The target is small ribosomal subunit protein mS42 from Schizosaccharomyces pombe: MSFQQRFARALDVGYKNFLSKDAVRNIFAYDNHLRGLVQKECKIHQTPYRVPSDLMVQSASDPARANLFNYSSQLVNHDFFFSGLISPERPSADADLGAINLKPGIDASFGSFGELKSQMVDVGNSVFGDGWLWLVYSPEKSLFSLLCTYNASNAFLWGTGFPKFRTNAIVPLLCVNLWQYAYLDDYGLNGKKMYITKWWDMINWTVVNNRFQATRIESL

The starting binder is an antibody Fv: VH: QIQLVQSGSELKKPGASVKVSCKASGYTFTSYVMNWVRQAPGQGLEWIGWINTNTGNPTYAEDFKGRFVFSLDTSVSTAYLQISSLKAEDTAVYFCARDYRYSYGAFDIWGQGTTVTVSS VL: DIQMTQSPSFLSASVGDRVTITCRASQSISSYLAWYQQKPGQPPKLLIYAASSLQSGVPDRFSGSGSGTDYTLTISSLQAEDVAVYYCQQSYKTPYTFGGGTKVEIK

Structure prediction before any mutation:
Amino acid sequence: MSFQQRFARALDVGYKNFLSKDAVRNIFAYDNHLRGLVQKECKIHQTPYRVPSDLMVQSASDPARANLFNYSSQLVNHDFFFSGLISPERPSADADLGAINLKPGIDASFGSFGELKSQMVDVGNSVFGDGWLWLVYSPEKSLFSLLCTYNASNAFLWGTGFPKFRTNAIVPLLCVNLWQYAYLDDYGLNGKKMYITKWWDMINWTVVNNRFQATRIESL
Amino acid sequence: QIQLVQSGSELKKPGASVKVSCKASGYTFTSYVMNWVRQAPGQGLEWIGWINTNTGNPTYAEDFKGRFVFSLDTSVSTAYLQISSLKAEDTAVYFCARDYRYSYGAFDIWGQGTTVTVSS
Amino acid sequence: DIQMTQSPSFLSASVGDRVTITCRASQSISSYLAWYQQKPGQPPKLLIYAASSLQSGVPDRFSGSGSGTDYTLTISSLQAEDVAVYYCQQSYKTPYTFGGGTKVEIK
């Protein structure tokens, strides 16, 4: 199923109280433009076309293919961001069903979900320029933390490496897009704090928990 | 048809113990934190604490640490509040309340309340 | 602990009046604020969560607003069945705390 097919309802009606349908359509048009740029970079560098996550990994340490990394990383970040949102079709109450498993770790790391919200809003609003804010988990420390990445950087490689081969690896669980194109249409240049605040209400904690649970098999 | 049904009213002497039950139905018990709240006669609401129904780990407000104990029997979807060494000031209506969205901490379903009266 | 100061403690209004109840937190609570209605002999009933989100089945004459430390419950047109005590509650951090309540009566 294509990226656009997976989010057809969001493209049709937007995310109530968060992003209008026109804002969502503009972001997806940019995503599609980036997909075209990935194809061009693959031709230029004679790199076989693959899914963005593979291209991101292949190009990560190659300065000659920096554009391929940036475009493919941004596509991966878009997918992670939108996949973490409550679907326009589903009740928000169902989106919290998995959060009971996260609660002990969130409470230990931040004090509460409310305190986590305050930190994400404050840290996200303090980012000057374009980038991403991540909730990440450290299996080594058994703690959650926040990570900022700038431009098209991500928490999958630059902040984590390959988790299975590194004791200090981190696992991204959630992100919010802080590039201006994400919030400009609906919130304006001065509306970043409100955008992050409204985004908080759209988090699908079941998805975050599923991402968290997938890492726990690796403990031995 | 989501319900929390509490055990009946209790009349106790100072120094006794009481155990209030709260039986859940109509939803997955272990997916929602269970809170306990009390209301003394003519008074407002006071949060006692919660129990994580998935892990069994309780959290108590400071004033309730010690004599107030939460427990679960997940096989019958039931939470318990036990109060030992009862004092006259423990006279109140005790409610269980489901945490609707623990990412927001709001209580959407409440038990009917259990009146505990402690008289010398 | 976060103290919740609710005002007024008591109000009397006519059917159809706009009623406003305020709740002030001793520190910012990031909209982690719920409003409850409690009628005599009944448990509290959730009206509003996350400061402004209307609970399912609650009439739309009830609304919540505010941010930071200052929050408001509004009843746009008071009805006879709205006679109750109203409580705010913060869930920003433990211990969860309630406001002192506002008793609403009809003149």

Numbering runs sequentially along each chain, and binder residues are labelled heavy or light. All structures and binding effects here are predicted by computation, not measured.

The site is mostly helical. The heavy chain covers the target's Ala93 to Lys103, the light chain covers Ser112 to Ser118, and the third heavy loop also reaches target Phe113, Trp200, Asp201 and Trp205. Each candidate is made from, and compared with, the template: the best design so far.

## Candidate 1: heavy 31 and 33, light 93

Here's the takeaway for heavy serine 31 to isoleucine, heavy valine 33 to tyrosine and light lysine 93 to arginine: predicted binding deteriorates sharply. Originally, heavy Ser31 grazes target Leu97 and Ile100, heavy Val33 rests against target Ile100 and Lys103, and light Lys93 lies against target Glu115. The mutant cannot be placed reliably, so contacts cannot explain the loss.

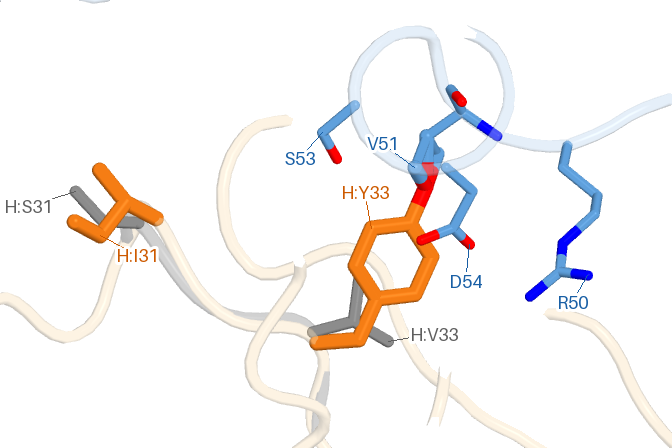
Heavy serine 31 to isoleucine and valine 33 to tyrosine, with the old binder overlaid on the new pose: old side chains gray, new ones orange, and target Arg50, Val51, Ser53 and Asp54 blue. Throughout, dashed lines are the polar contacts of just the one model drawn; the text goes by what most predictions agree on, which may be fewer bonds.

## Candidate 2: heavy 33 and 103, light 93

The variant with heavy valine 33 to tyrosine, heavy serine 103 to phenylalanine and light lysine 93 to arginine is predicted to lose much of its affinity. Heavy Tyr33 keeps valine's partners and light Arg93 forms a salt bridge with target Glu115, while heavy Asn52 and Asn54 stop packing against target Ile100. Heavy Ser103 hydrogen-bonds to target Asp96 and fits against Phe113 and Trp205; phenylalanine retains only Phe113. Losing that polar anchor is a plausible cause.

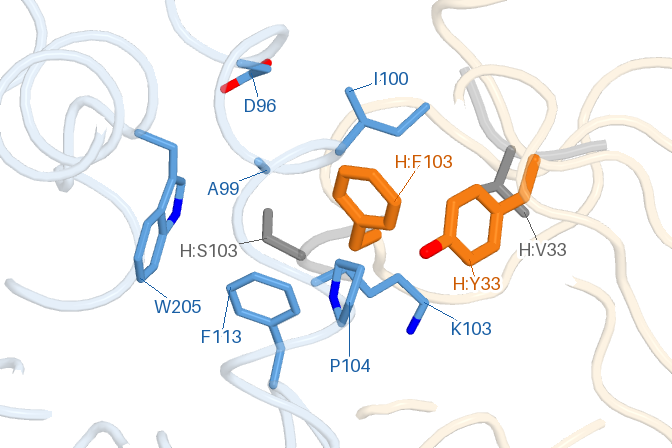
Heavy serine 103 to phenylalanine and valine 33 to tyrosine, with target Asp96, Ile100, Lys103, Phe113 and Trp205.

## Candidate 3: heavy 100

If heavy tyrosine 100 is mutated to phenylalanine, the antibody is expected to bind about as strongly. Either ring leans on target Ala93, suggesting the hydroxyl is dispensable. Heavy Arg101 trades its salt bridge with target Asp96 for contact with Ala93. The template stays.

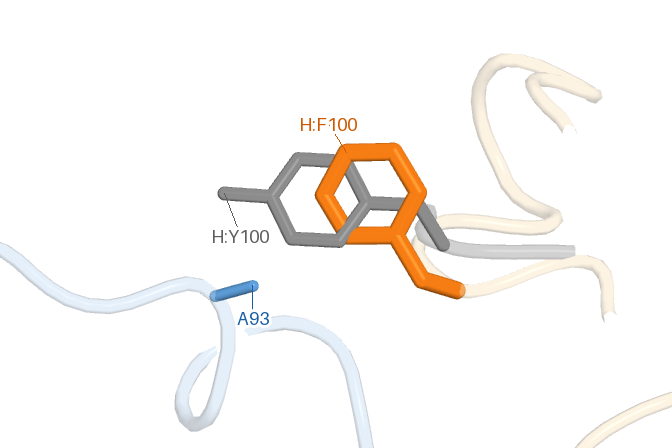
Heavy tyrosine 100 to phenylalanine, with target Ala93.

## Candidate 4: heavy 33 and 100, light 93

For heavy valine 33 to tyrosine, heavy tyrosine 100 to tryptophan and light lysine 93 to arginine, the takeaway is that modelled binding holds steady. Tryptophan still meets target Ala93, and the other mutations behave as in candidate 2. That points to heavy Phe103 as the earlier liability.

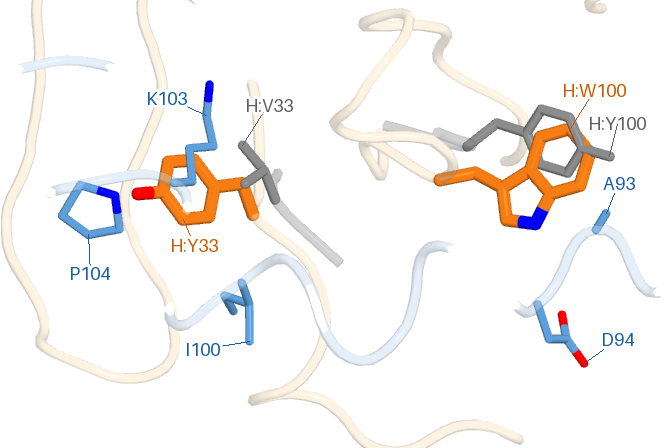
Heavy valine 33 to tyrosine and tyrosine 100 to tryptophan, with target Ala93, Ile100 and Lys103.

## Candidate 5: heavy 33 and 57, light 93

The variant combining heavy valine 33 to tyrosine, heavy asparagine 57 to arginine and light lysine 93 to arginine is predicted to roughly keep the template's affinity. Neither residue at heavy 57 engages the target consistently. Light Arg93 pairs with target Glu115 while heavy Arg101 loses its bridge to target Asp96, possibly an even exchange.

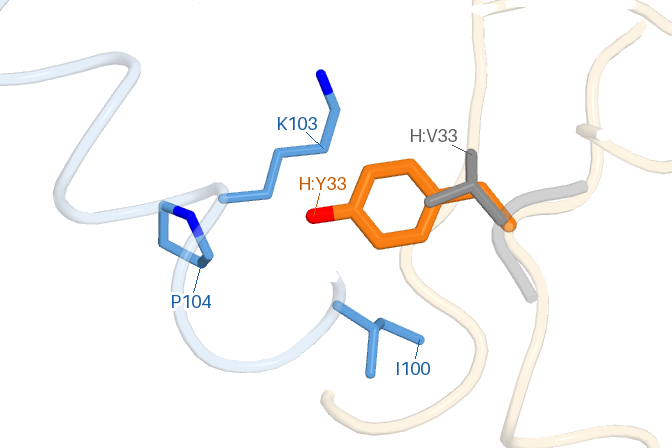
Heavy valine 33 to tyrosine, with target Ile100, Lys103 and Pro104.

## Candidate 6: heavy 31 and 33

Given heavy serine 31 to asparagine and heavy valine 33 to tyrosine, the antibody is predicted to bind more strongly. Heavy Asn31 only brushes target Ile100. Heavy Tyr33 lies against target Ile100 and Lys103, whose hydrocarbon portions a ring may cover better than valine does. Yet heavy Asn52 and Asn54 lose contacts, and earlier candidates with this tyrosine show no gain, so the reason is unclear. Both mutations enter the template.

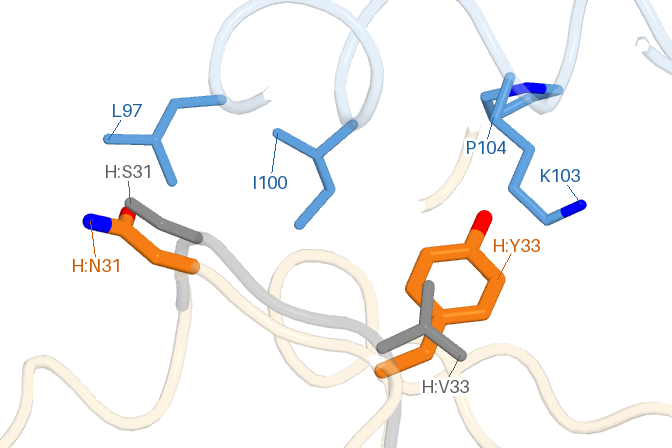
Heavy serine 31 to asparagine and valine 33 to tyrosine, with target Leu97, Ile100 and Lys103.

## Candidate 7: heavy 31 and 33, light 93

Here's the result for heavy asparagine 31 to serine, heavy tyrosine 33 to tryptophan and light lysine 93 to arginine: computed binding falls steeply. Heavy Trp33 adds target Pro104 to tyrosine's partners, heavy Ser31 skims target Ile100, and light Arg93 makes its salt bridge. These contacts do not explain the drop, though tryptophan may be too bulky.

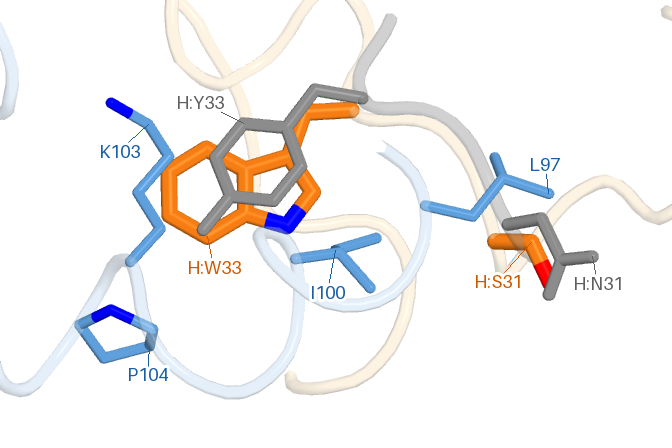
Heavy tyrosine 33 to tryptophan and asparagine 31 to serine, with target Leu97, Ile100, Lys103 and Pro104.

## Candidate 8: heavy 31 and 103, light 93

The variant carrying heavy asparagine 31 to serine, heavy serine 103 to glycine and light lysine 93 to arginine is expected to lose a great deal of affinity. Heavy Gly103 gives up serine's side-chain and backbone hydrogen bonds to target Asp96, leaves Trp205 and hardly reaches Phe113. Heavy Tyr102 also loses its backbone bond to target Asp96, suggesting that glycine loosens the loop.

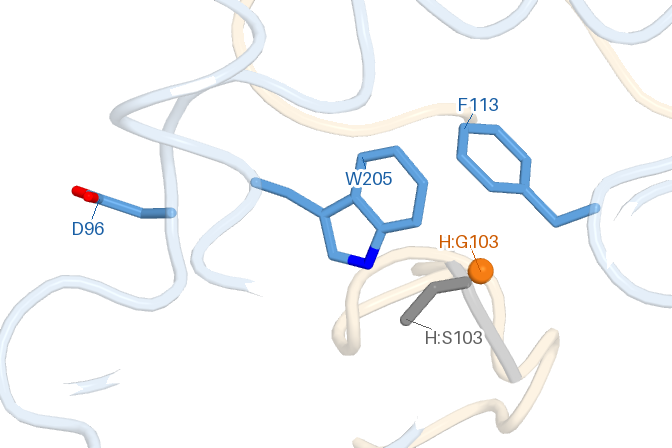
Heavy serine 103 to glycine, with target Asp96, Phe113 and Trp205.

## Candidate 9: heavy 31 and 100, light 93

With heavy asparagine 31 to serine, heavy tyrosine 100 to phenylalanine and light lysine 93 to arginine, the antibody is predicted to bind less strongly. Both heavy positions remain marginal, near target Ile100 and Asp96 respectively, leaving the decline unexplained. Light Arg93 again bridges to target Glu115, so an added charge pair evidently guarantees no gain.

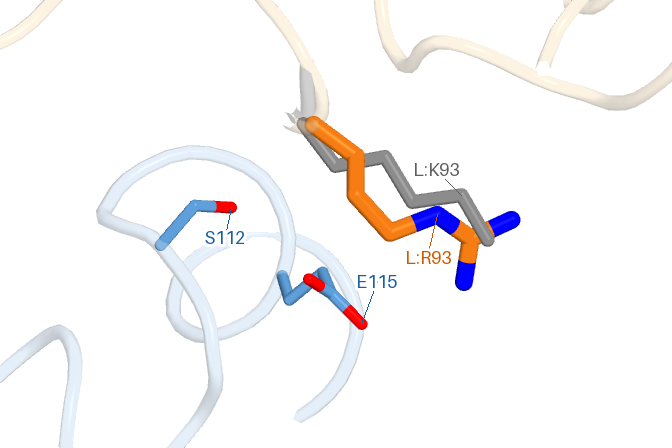
Light lysine 93 to arginine, with target Ser112 and Glu115.

## Candidate 10: heavy 31, 100 and 102, light 93 and 96

This candidate combines heavy asparagine 31 to serine, tyrosine 100 to phenylalanine and tyrosine 102 to threonine with light lysine 93 to arginine and tyrosine 96 to tryptophan. The takeaway: predicted binding improves slightly. Heavy Thr102 keeps the backbone bond to target Asp96 and the contact with Ala99, but exchanges Ile100 for Lys103. Light Trp96 loses tyrosine's faint touch on target Lys103. Only these two mutations distinguish it from candidate 9, so together they appear responsible for the recovery. All five enter the template.

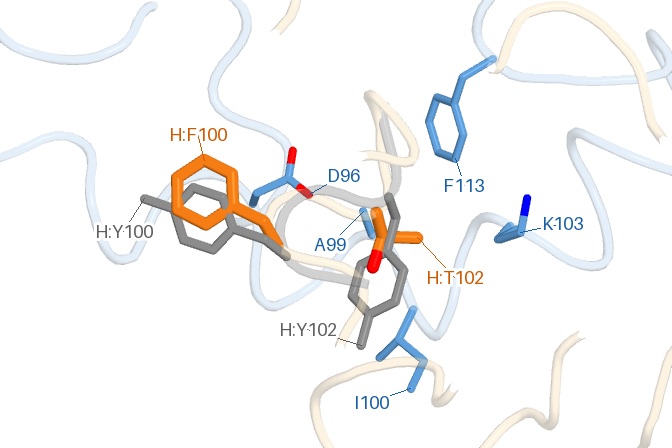
Heavy tyrosine 102 to threonine and tyrosine 100 to phenylalanine, with target Asp96, Ala99, Ile100 and Lys103.

## Candidate 11: heavy 102, light 96

The variant with heavy threonine 102 to asparagine and light tryptophan 96 to tyrosine is expected to keep about the same affinity. Heavy Asn102 holds target Asp96 and Ala99 while shifting from Lys103 to Ile100. This sequence differs from candidate 9 only at heavy 102, suggesting that a compact polar residue suits that position better than tyrosine. The template is unchanged.

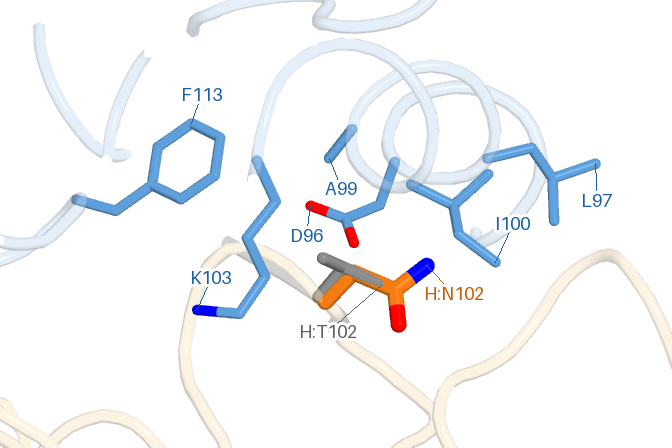
Heavy threonine 102 to asparagine, with target Asp96, Ala99, Ile100 and Lys103.

## Candidate 12: heavy 31 and 52

If the mutations are heavy serine 31 to isoleucine and heavy asparagine 52 to isoleucine, the antibody is predicted to bind far less strongly. Heavy Ile31, like serine, only grazes target Leu97 and Ile100. Heavy Ile52 loses a faint contact with target Ile100, and heavy Ser103 slips off target Trp205. The added hydrophobic side chains seem to find little to bury against, though neither can be blamed alone.

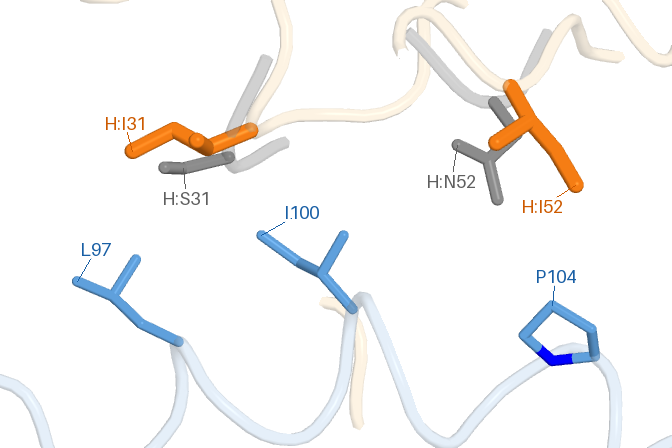
Heavy serine 31 and asparagine 52, each to isoleucine, with target Leu97, Ile100 and Pro104.

## Candidate 13: heavy 31 and 35

Here's the takeaway for heavy serine 31 to asparagine and heavy asparagine 35 to histidine: modelled binding improves a little. Heavy Asn31 settles against target Leu97, which serine merely brushes, and heavy Arg101 gains contact with target Ala93. Heavy 35 has no consistent target contact before or after, so any contribution is probably indirect. Both mutations join the template.

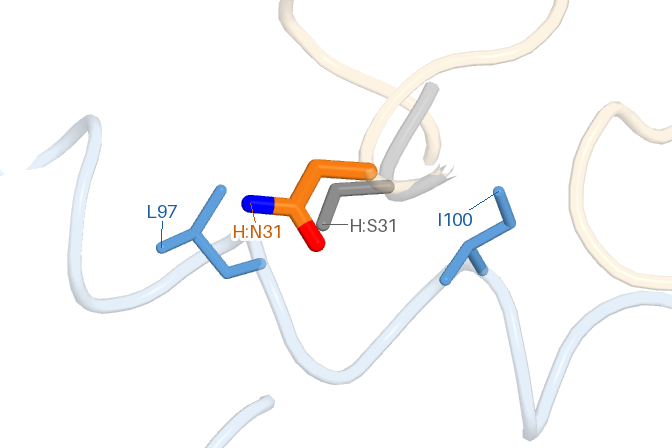
Heavy serine 31 to asparagine, with target Leu97 and Ile100.

## Candidate 14: heavy 103

The heavy serine 103 to tyrosine variant is predicted to lose affinity. Tyrosine still hydrogen-bonds to target Asp96 and meets Phe113 and Trp205, and neighbouring residues gain contacts. However, heavy 102 and 103 both lose their backbone bonds to target Asp96, and heavy Tyr32 leaves target Leu97. The ring probably pushes the loop out of its close fit.

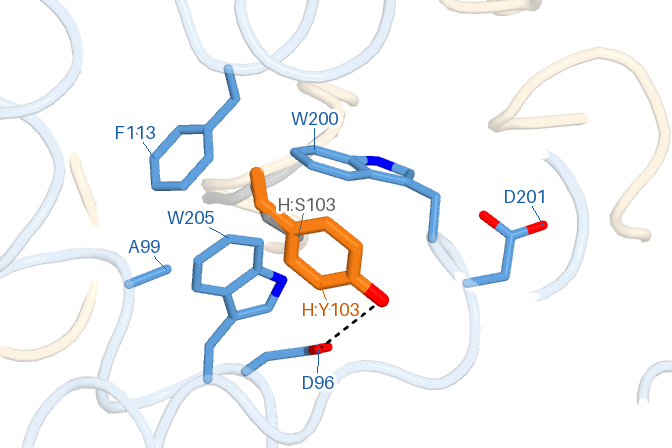
Heavy serine 103 to tyrosine, with target Asp96, Phe113 and Trp205.

## What the target wants

The best design is candidate 13, with far stronger predicted binding than the start: VH: QIQLVQSGSELKKPGASVKVSCKASGYTFTNYYMHWVRQAPGQGLEWIGWINTNTGNPTYAEDFKGRFVFSLDTSVSTAYLQISSLKAEDTAVYFCARDFRTSYGAFDIWGQGTTVTVSS VL: DIQMTQSPSFLSASVGDRVTITCRASQSISSYLAWYQQKPGQPPKLLIYAASSLQSGVPDRFSGSGSGTDYTLTISSLQAEDVAVYYCQQSYRTPWTFGGGTKVEIK

It carries heavy Asn31, Tyr33, His35, Phe100 and Thr102, plus light Arg93 and Trp96, and its interface is modelled with confidence.

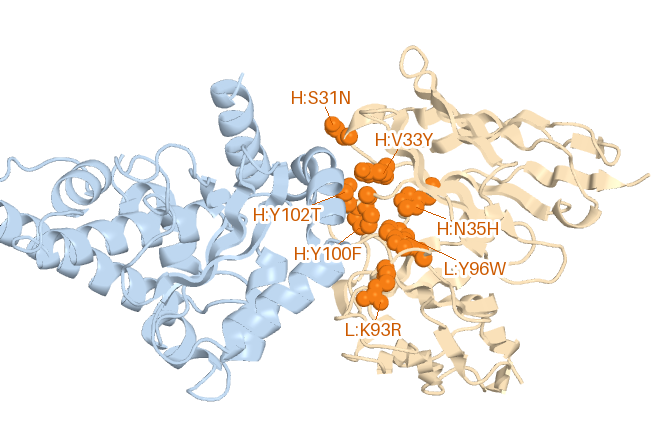
The final complex, with the target pale blue, the binder pale orange and side chains that differ from the start as orange spheres.

The predictions favor a third heavy loop whose backbone grips target Asp96, with a compact polar residue at heavy 102 and serine at heavy 103, beside target Phe113 and Trp205. They favor heavy Asn31 together with Tyr33, which join heavy Tyr32 and Trp50 along target Leu97, Ile100 and Lys103. Heavy 100 tolerates different aromatic rings.

Light Ser30, Tyr32 and Tyr92, never varied here, supply hydrogen bonds and packing around target Ser112 to Ser118. Light Arg93 complements target Glu115, although its separate benefit is unproven.

The predictions argue against glycine or aromatic rings at heavy 103 and, less certainly because other mutations accompany them, tryptophan at heavy 33 and isoleucine at heavy 31 or 52.